# Designing a minibinder against a Pseudomonas FMN reductase-like protein

A phenylalanine sits at one end of this site, beside a spread of aliphatic side chains bordered by glutamates. The target is an NADPH-dependent FMN reductase-like domain-containing protein from Pseudomonas, and the binder is a three-helix, 92-residue minibinder. All structures and binding effects described here come from prediction, with no experiment behind them.

Target sequence: MTPTVLNLAAQPTGPQRDELASRAEAFIVVVPEHSGMAPPVLKEFFVSSEYPVLAHKPALIVSISSGMGGSYPVLDLRATTYKNTKICYMPDHLIIREVEDFGPDMSSRAYAGLGKRISACVHMLELYARQLSAVRADLLGVGAAITYGM

Starting binder: SDDEEARELGREYITKLIFLLIPYQALVAYSGGETEEDAERLRRYLERLADKEREAAARGKSEAEILKELSKLVDEIIDEVREEVERRARRR

Co-folded model of the target and the binder:
């Protein structure tokens, strides 16, 4: 299965966005850090996404920073975007720093070992996706019973 | 098994896609924010990948063969973005 990339800066309409997301079994959430927080367009995506489009699907956060930061967008996403969506952020995330130092040699000191870390996170994401996909219908059923069958 | 090979190739492709985002974000940083030109460039790269996948599938290639072709194309795209980053770095 090849991934589908959703670029929120050039995003399709809301219904098209939800249809694409509904077909995915996992997400990779790429977050640039310009102001120490997740971009408003990304927050809007989570606010406007219809339950259960993202529910019980795993997500890998990839925070990208031009400097030594990158932690605050991760905290922002974990704290503020899971409750209404039921998205399941992996315990592991990636913070990629000093992107302005990127050059022709991806093996530079700044990027040493990065390939292994990315590969490991992608592998874990696949494993989470297979297991959560197997139980997703049951999880939705339990959730619906709580909401409607009190 | 063949299913395991396809999964490994898929992970390699996704890993390269994440790598592509590094030089892309460097372009954005050099511009002081994402311009319409940057967004259009990314859209075109993604369209090239989608087109390659569709063409390979139409020719009856296996999932593993498709993923190998996509990974190769991502490498080419990464090189293209890397060249643009270098051009912008020289202007600074």
């Amino acid at each position: 299965m090849t991934p589908t990339v959703l670029n929120l800066a050039a995003q399709p309409t809301g219904p098209q966005r939800d249809e694409l997301a509904s077909r995915a079994e996992a997400f990779i959430v790429v977050v640039p850090e310009h102001s120490g927080m997740a971009p408003p367009v990304l927050k809007e995506f989570f606010v406007s996404s219809e339950y259960p489009v993202l529910a019980h699907k795993p997500a890998l956060i990839v925070s990208i920073s031009s400097g030594m930061g990158g932690s605050y967008p991760v905290l922002d996403l974990r704290a503020t975007t899971y409750k209404n969506t039921k998205i399941c952020y992996m315990p592991d995330h990636l913070i990629i720093r000093e992107v302005e130092d990127f050059g022709p040699d991806m093996s530079s000191r700044a990027y040493a070992g990065l390939g292994k870390r990315i590969s490991a996170c992608v592998h874990m994401l696949e494993l989470y996706a297979r297991q959560l996909s197997a139980v997703r219908a049951d999880l939705l059923g339990v959730g619906a019973a709580i909401t409607y069958g009190m | 098994s063949d299913d395991e090979e396809a999964r490994e190739l898929g992970r390699e492709y996704i890993t390269k896609l994440i790598f592509l985002l590094i030089p892309y974000q460097a372009l954005v940083a050099y511009s002081g924010g994402e311009t319409e030109e940057d967004a259009e460039r990314l859209r075109r790269y993604l369209e090239r990948l989608a087109d390659k996948e569709r063409e390979a599938a139409a020719r009856g290639k296996s999932e593993a063969e498709i993923l190998k072709e996509l990974s190769k194309l991502v490498d080419e795209i990464i090189d293209e973005v890397r060249e643009e980053v270098e051009r912008r770095a020289r202007r600074r």

Mutations always refer to the binder, and the starting design is the first running best.

Design 1. Q: Binder Ile18 (helix 1) lies against target Ile28 and Ile118. In helix 3, Leu70 touches target Thr2, and Arg82 meets target Pro104 and Met106. What do I18E, L70F and R82H do?

A: The predicted effect is strongly negative, so the start stays. No reliable pose emerges. Burying a carboxylate between isoleucines is a likely cause, though the other mutations may contribute.

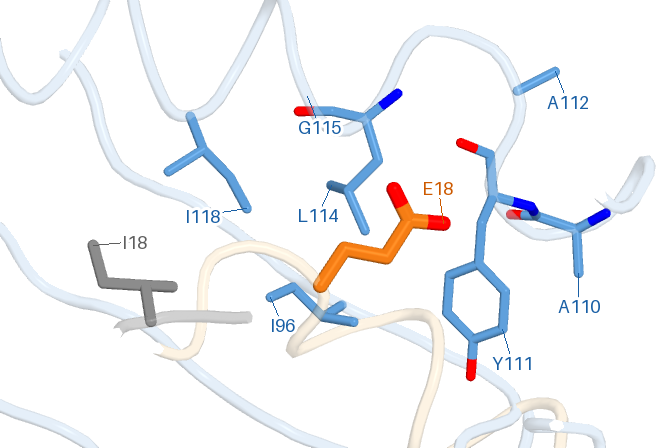
I18E, overlaid on the earlier pose near target Leu114 and Ile118, with the old side chain gray, the new one orange and target residues blue. Here and below, any dashes link polar atoms that lie close in one sampled model; the text goes by what most predictions agree on, which may be fewer bonds.

Design 2. Q: Binder Arg11 (helix 1) forms a salt bridge with target Glu126. Gln25 (helix 1) touches target Ile64, Glu53 (helix 2) hydrogen-bonds to target Thr2, and Lys16 has no lasting partner. How do R11I, K16E, Q25Y and E53Y fare?

A: They rank about level and are not kept. Both polar links vanish, but Ile11 still meets target Val122 and His123, and Tyr25 adds target Pro32. Packing may offset the losses.

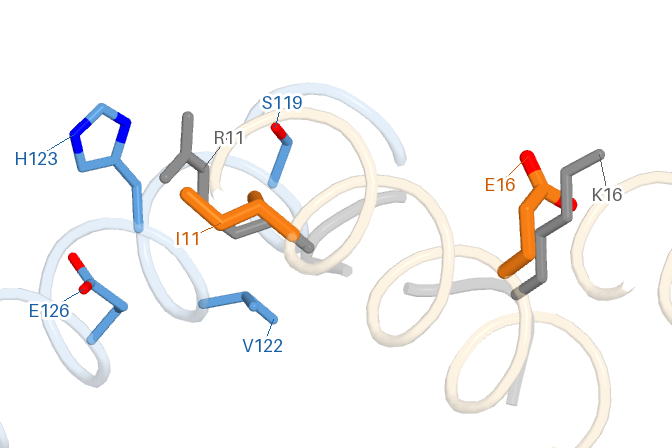
R11I and K16E, with target Val122, His123 and Glu126.

Design 3. Q: Binder Gly10 (helix 1) makes no stable contact, while Arg82 rests on the target's Pro104 loop. What follows from G10N and R82Y?

A: The design ranks better and becomes the running best. Asn10 hydrogen-bonds to the backbone of target Met1, and Tyr82 to target Tyr111 and the Gly103 backbone. Either new anchor could explain the gain.

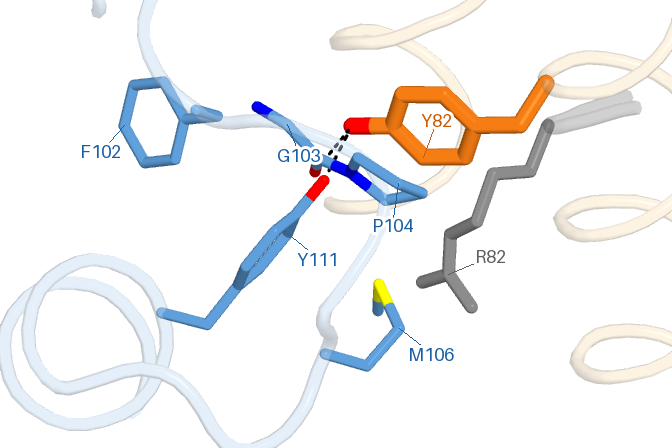
R82Y, with target Gly103, Pro104 and Tyr111.

Design 4. Q: Binder Tyr82 holds those hydrogen bonds, Glu53 holds target Thr2, and Arg43 (helix 2) has no steady partner. What about R43K, E53Y and Y82I?

A: The predicted effect is negative, and the mutations are dropped. Ile82 touches only target Phe102, and Tyr53 merely leans on Thr2. Losing hydrogen bonds at both positions may be the cost.

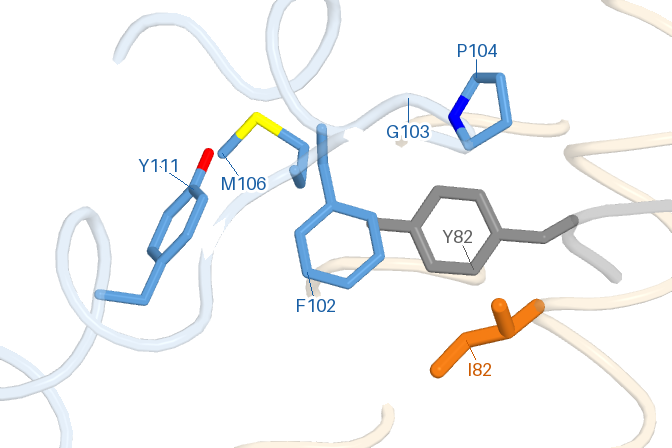
Y82I, with target Phe102, Gly103 and Tyr111.

Design 5. Q: Binder Arg11 pairs with target Glu126, Gln25 touches target Ile64, Ser65 and Val99, and Leu67 (helix 3) meets target Thr2. Where do R11Q, Q25N and L67F rank?

A: Worse, so the running best stands. Gln11 trades the salt bridge for a hydrogen bond, and Asn25 reaches only Ile64. These losses plausibly outweigh Phe67's added contact with target Met1.

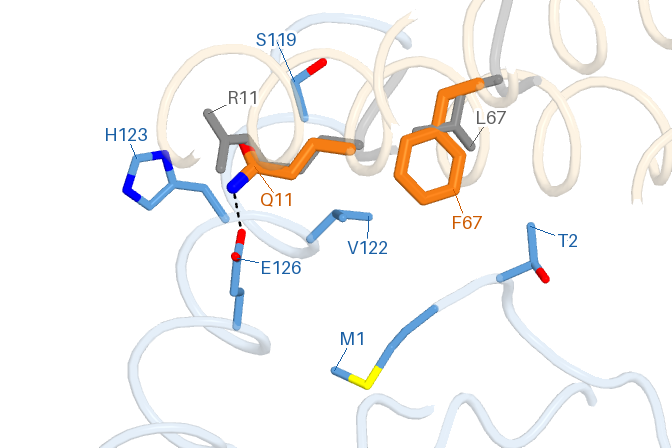
R11Q and L67F, with target Met1, Thr2 and Glu126.

Design 6. Q: In helix 1, binder Ile14 sits between target Pro3 and Val122, while Ala29 grazes target Ser66 and Glu100. What do I14L and A29Q bring?

A: A negative predicted effect, and neither is kept. Leu14 adds target Ile28, and Gln29 hydrogen-bonds to Ser66, so the contacts do not explain the decline.

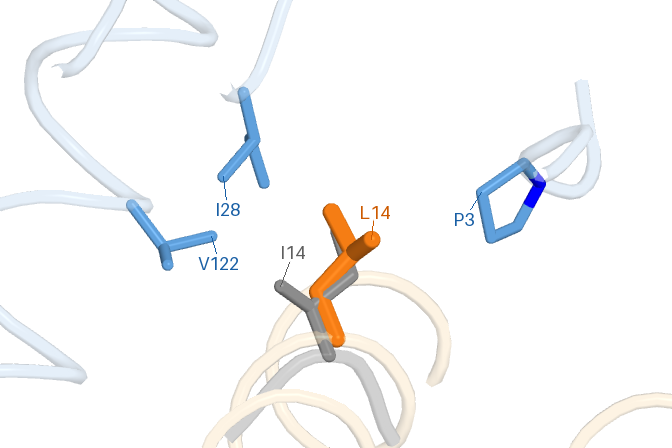
I14L, with target Pro3, Ile28 and Val122.

Design 7. Q: Binder Ile14, Gln25 and Glu53 keep their partners, including target Val122, Ile64 and Thr2 respectively. How do I14W, Q25F and E53T compare?

A: The ranking hardly moves, and the running best stays. Trp14 adds target Ile28 and Phe25 meets target Pro32, while Thr53 loses the hydrogen bond. There appears to be room for rings at 14 and 25.

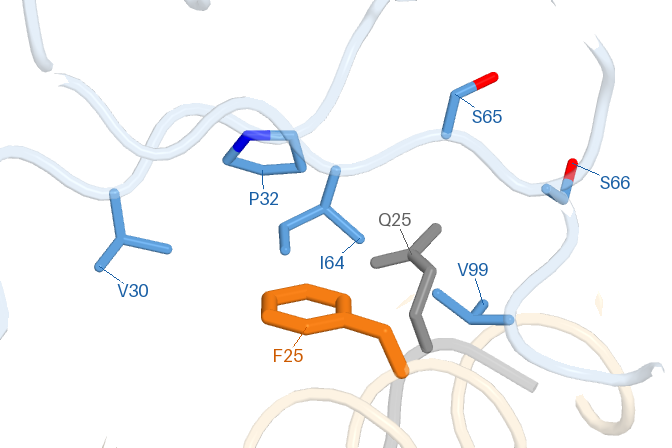
Q25F, with target Pro32 and Ile64.

Design 8. Q: Binder Phe19 (helix 1) covers target Met106, Tyr111, Leu114, Gly115 and Ile118, and Ile78 (helix 3) touches Met106. Arg11 and Tyr82 hold their polar links. What happens with R11K, F19E, I78L and Y82W?

A: The design ranks worse and is set aside. Glu19 nearly leaves the target, Leu78 loses contact, Lys11 forms no salt bridge, and Trp82 packs without hydrogen bonds. A charge facing Phe19's hydrophobic patch is one likely penalty.

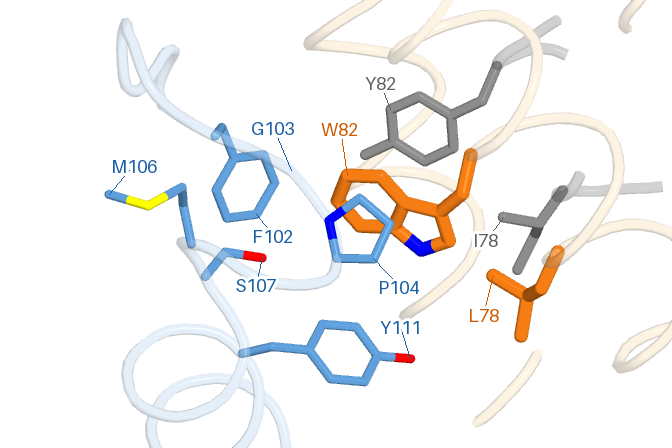
Y82W and I78L, with target Phe102, Met106 and Tyr111.

Design 9. Q: Binder Gln25 lies on target Ile64, Ala26 (helix 1) touches target Glu100, and Glu63 (helix 3) hydrogen-bonds to the target's Met1 backbone. What comes of Q25N, A26N and E63R?

A: The predicted effect is negative, so none carries forward. Asn25 meets target Pro32 and Ile64, but Asn26 finds no partner and Arg63 only brushes Met1. Arginine cannot replace glutamate as a hydrogen-bond acceptor, which may matter.

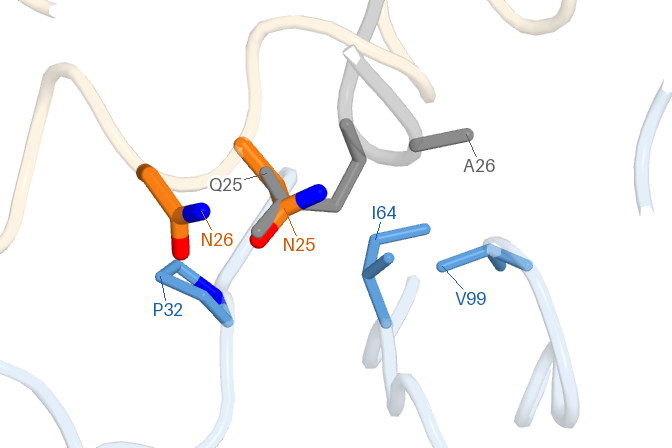
Q25N and A26N, with the old binder overlaid on the new pose beside target Pro32, Ile64 and Val99.

Design 10. Q: Binder Phe19 spans the patch around target Leu114, and Leu21 (helix 1) rests on target Val30. What do F19M and L21F change?

A: The predicted effect is neutral, and they are not adopted. Met19 retains only target Tyr111, while Phe21 keeps Val30. The ring at 19 seems dispensable when its replacement is hydrophobic.

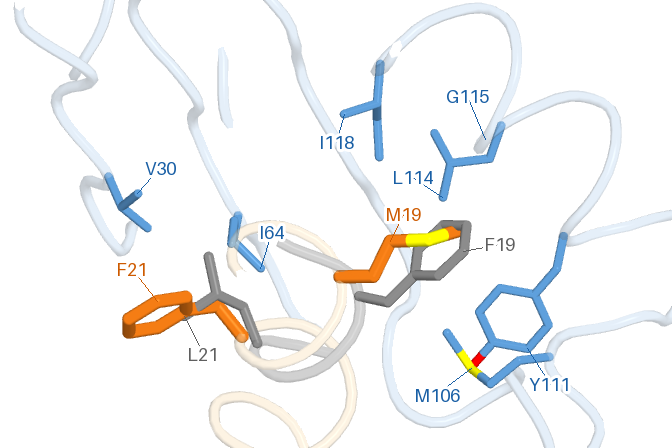
F19M and L21F, with target Val30, Tyr111 and Leu114.

Design 11. Q: Binder Tyr13 (helix 1) touches target Pro3, Gln25 reaches target Ile64, Ser65 and Val99, and Ala29 skims target Glu100. How do Y13I, Q25I and A29V do?

A: They rank worse and are discarded. Ile13 keeps Pro3, Ile25 keeps only Ile64, and Val29 meets Glu100. Three new β-branched residues may strain the helix, but none is tested alone.

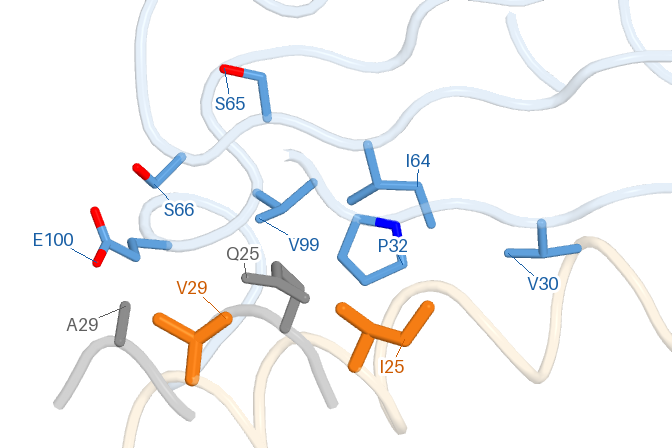
Q25I and A29V, with target Ile64 and Glu100.

Design 12. Q: Binder Ala26 sits against target Glu100, Ile78 against target Met106, and Tyr82 against the Gly103 loop. What results from A26Y, I78V and Y82E?

A: The design ranks far worse, leaving the running best in place. Tyr26 reaches target Glu98, Val99 and Phe102, Val78 loses contact, and Glu82 touches only Met106. Binder Ile22 also loses Phe102, suggesting that bulk at 26 disrupts neighboring packing.

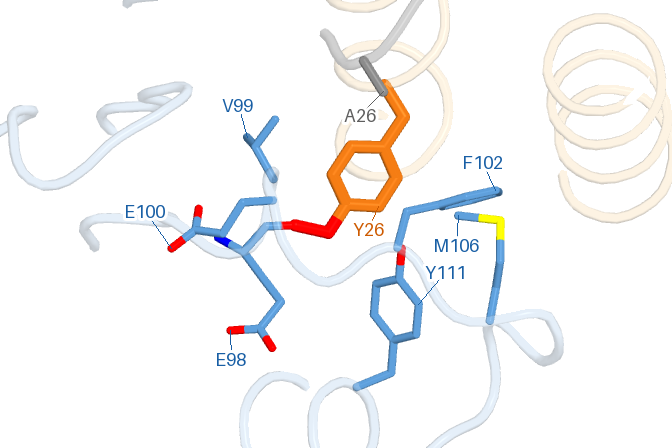
A26Y, with target Glu98, Val99 and Phe102.

Design 13. Q: Binder Ile22 (helix 1) nestles among target Ile96, Val99, Phe102 and Tyr111, and Leu46 (helix 2) touches target Val5. What do I22V and L46V do?

A: Their predicted effect is negative, so both are dropped. Val46 keeps Val5, but Val22 no longer reaches Ile96 or Tyr111, probably leaving the pocket underfilled.

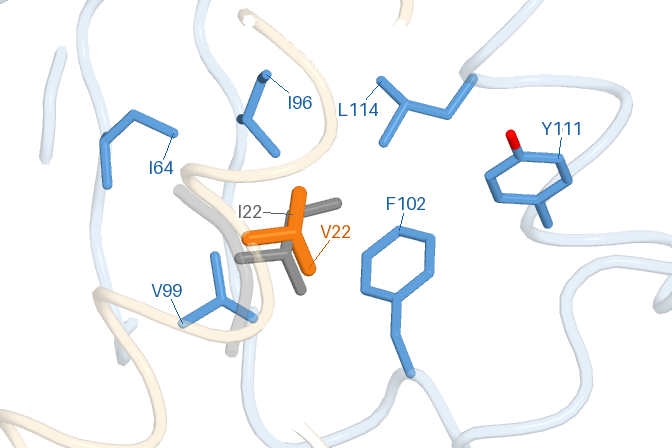
I22V, with target Ile96, Val99, Phe102 and Tyr111.

Design 14. Q: Binder Arg11 pairs with target Glu126, Leu17 (helix 1) grazes target Pro3, and Glu63 bonds to target Met1. Where do R11H, L17I and E63Q land?

A: They rank worse and go no further. His11 offers a hydrogen bond in place of the salt bridge, Ile17 skims target Val5, and Gln63 loses its backbone bond. Weaker polar anchoring may be responsible.

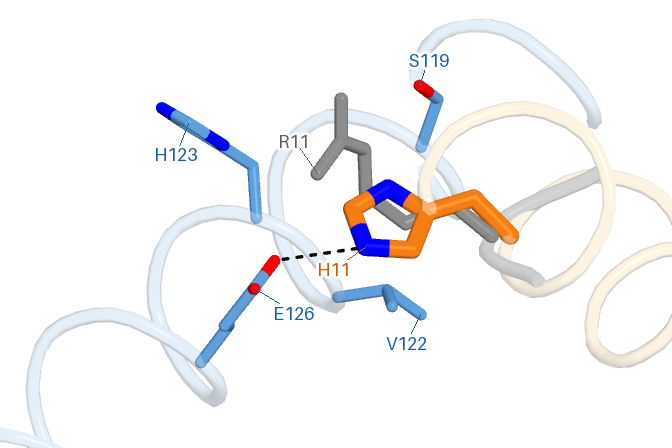
R11H, with target His123 and Glu126.

Design 15. Q: Binder Asn10, Glu53 and Tyr82 all hydrogen-bond to the target, while Pro23 (helix 1) just brushes target Tyr111. What about N10G, P23R, E53Y and Y82E?

A: The design ranks about the same and is not kept. Those hydrogen bonds disappear, but Arg23 bonds to the backbone of target Val99 and Phe102. That, or removing a mid-helix proline, may compensate.

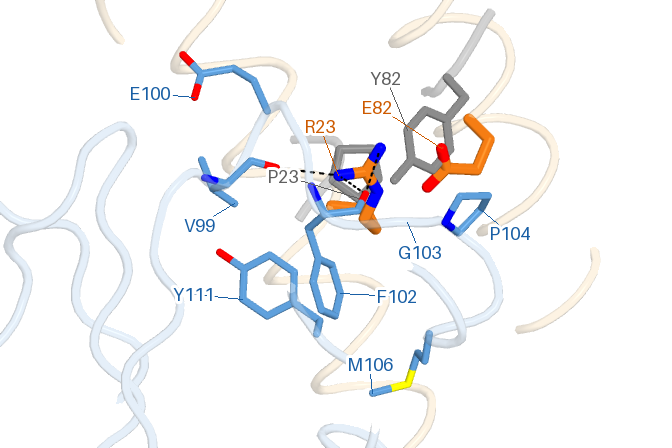
Y82E and P23R, with target Val99, Phe102 and Pro104.

Design 16. Q: Binder Phe19 covers the target's Leu114 patch, while Pro23 and Ala29 lightly touch target Tyr111 and Glu100 respectively. How do F19M, P23V and A29S fare?

A: The predicted effect is positive, giving a new running best. Met19 contacts target Leu114 and Ile118, Val23 grazes target Phe102, and Ser29 rests on Glu100. F19M was part of a neutral design earlier, so replacing proline, which lacks a backbone NH for helical bonding, is a plausible source of the gain, as is Ser29.

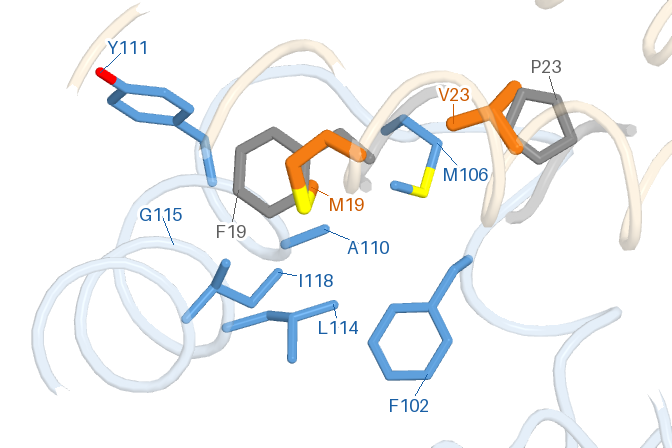
F19M and P23V, with target Phe102, Leu114 and Ile118.

Design 17. Q: In helix 1, binder Glu8 has no stable partner, Gln25 meets target Pro32 and Ile64, and Tyr30 meets target Glu100 and Pro104. Tyr82 now only rests on Pro104. What follows from E8R, Q25I, Y30L and Y82L?

A: This design ranks better and takes over as the running best. Ile25 keeps both nonpolar partners, which may suit it better than glutamine, although Q25I also appeared in a worse design. Leu30 keeps Glu100, Leu82 hardly touches the target, and Arg8 stays free. The contacts give no clear explanation.

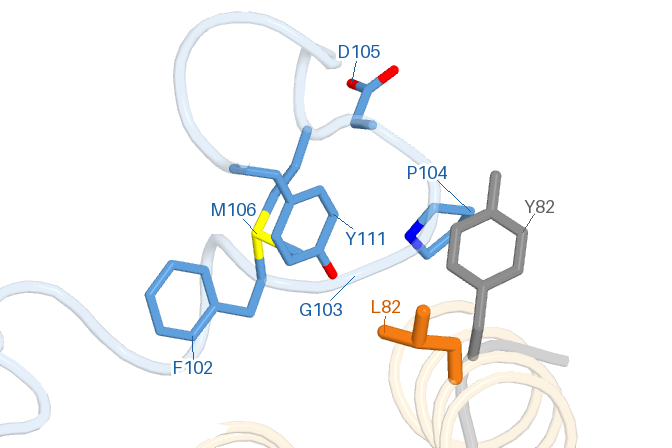
Y82L, with target Pro104 and Met106.

Design 18. Q: Binder Tyr13 covers target Thr2 and Pro3, Ile22 meets target Ile64, Ile96 and Phe102, and Glu53 hydrogen-bonds to Thr2. What do Y13L, I22M and E53I yield?

A: A strongly negative predicted effect, so they are rejected. Met22 adds target Tyr111 and Leu114, but Leu13 loses Thr2, Ile53 loses the hydrogen bond, and binder Arg92 loses its salt bridge to target Glu100. Other designs tolerate losing the Glu53 bond, so a poorer fit at 13 or 22 may contribute.

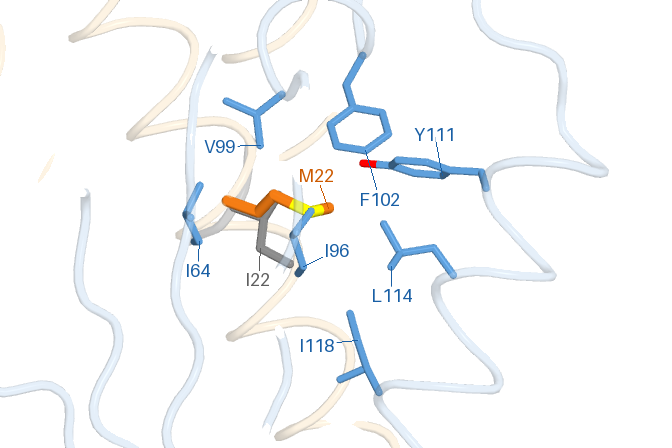
I22M, with target Ile96, Phe102, Tyr111 and Leu114.

Design 17 is the overall best, ranking far better than the start with a confidently predicted interface. It carries E8R, G10N, F19M, P23V, Q25I, A29S, Y30L and R82L.

Final binder: SDDEEARRLNREYITKLIMLLIVYIALVSLSGGETEEDAERLRRYLERLADKEREAAARGKSEAEILKELSKLVDEIIDEVLEEVERRARRR

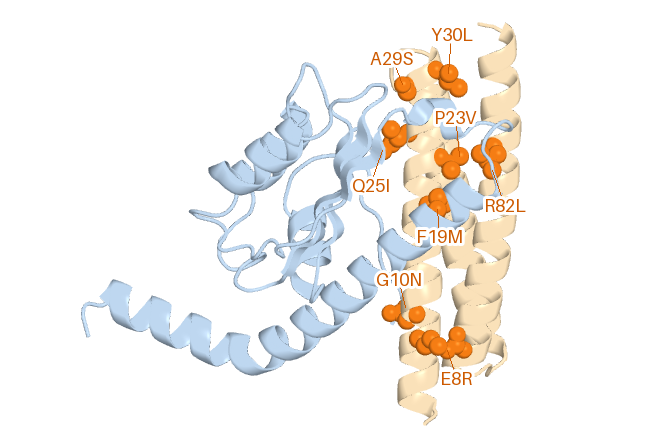
The final complex, with the target pale blue, the binder pale orange and side chains that differ from the start as orange spheres.

The predictions favor a hydrophobic face on binder helix 1. Ile14 and Ile18 cover target Pro3, Val122, Ile28 and Ile118, while methionine or phenylalanine at 19 meets target Leu114. Leu21 and Ile25 lie on the target's strands and Pro32, and Ile22 fills the pocket by target Ile96 and Phe102. Small residues appear to suit 26 and 29, and both designs without proline at 23 hold level or improve.

At the rim, the favored design pairs binder Arg11 with target Glu126, Ser29 and Arg92 with target Glu100, and Tyr13 and Glu53 with target Thr2. Position 82 need not be aromatic. The predictions argue against charge at 18 or 19, valine or methionine at 22, asparagine at 25, bulk at 26 and replacing Glu63, though each was tested only alongside other mutations.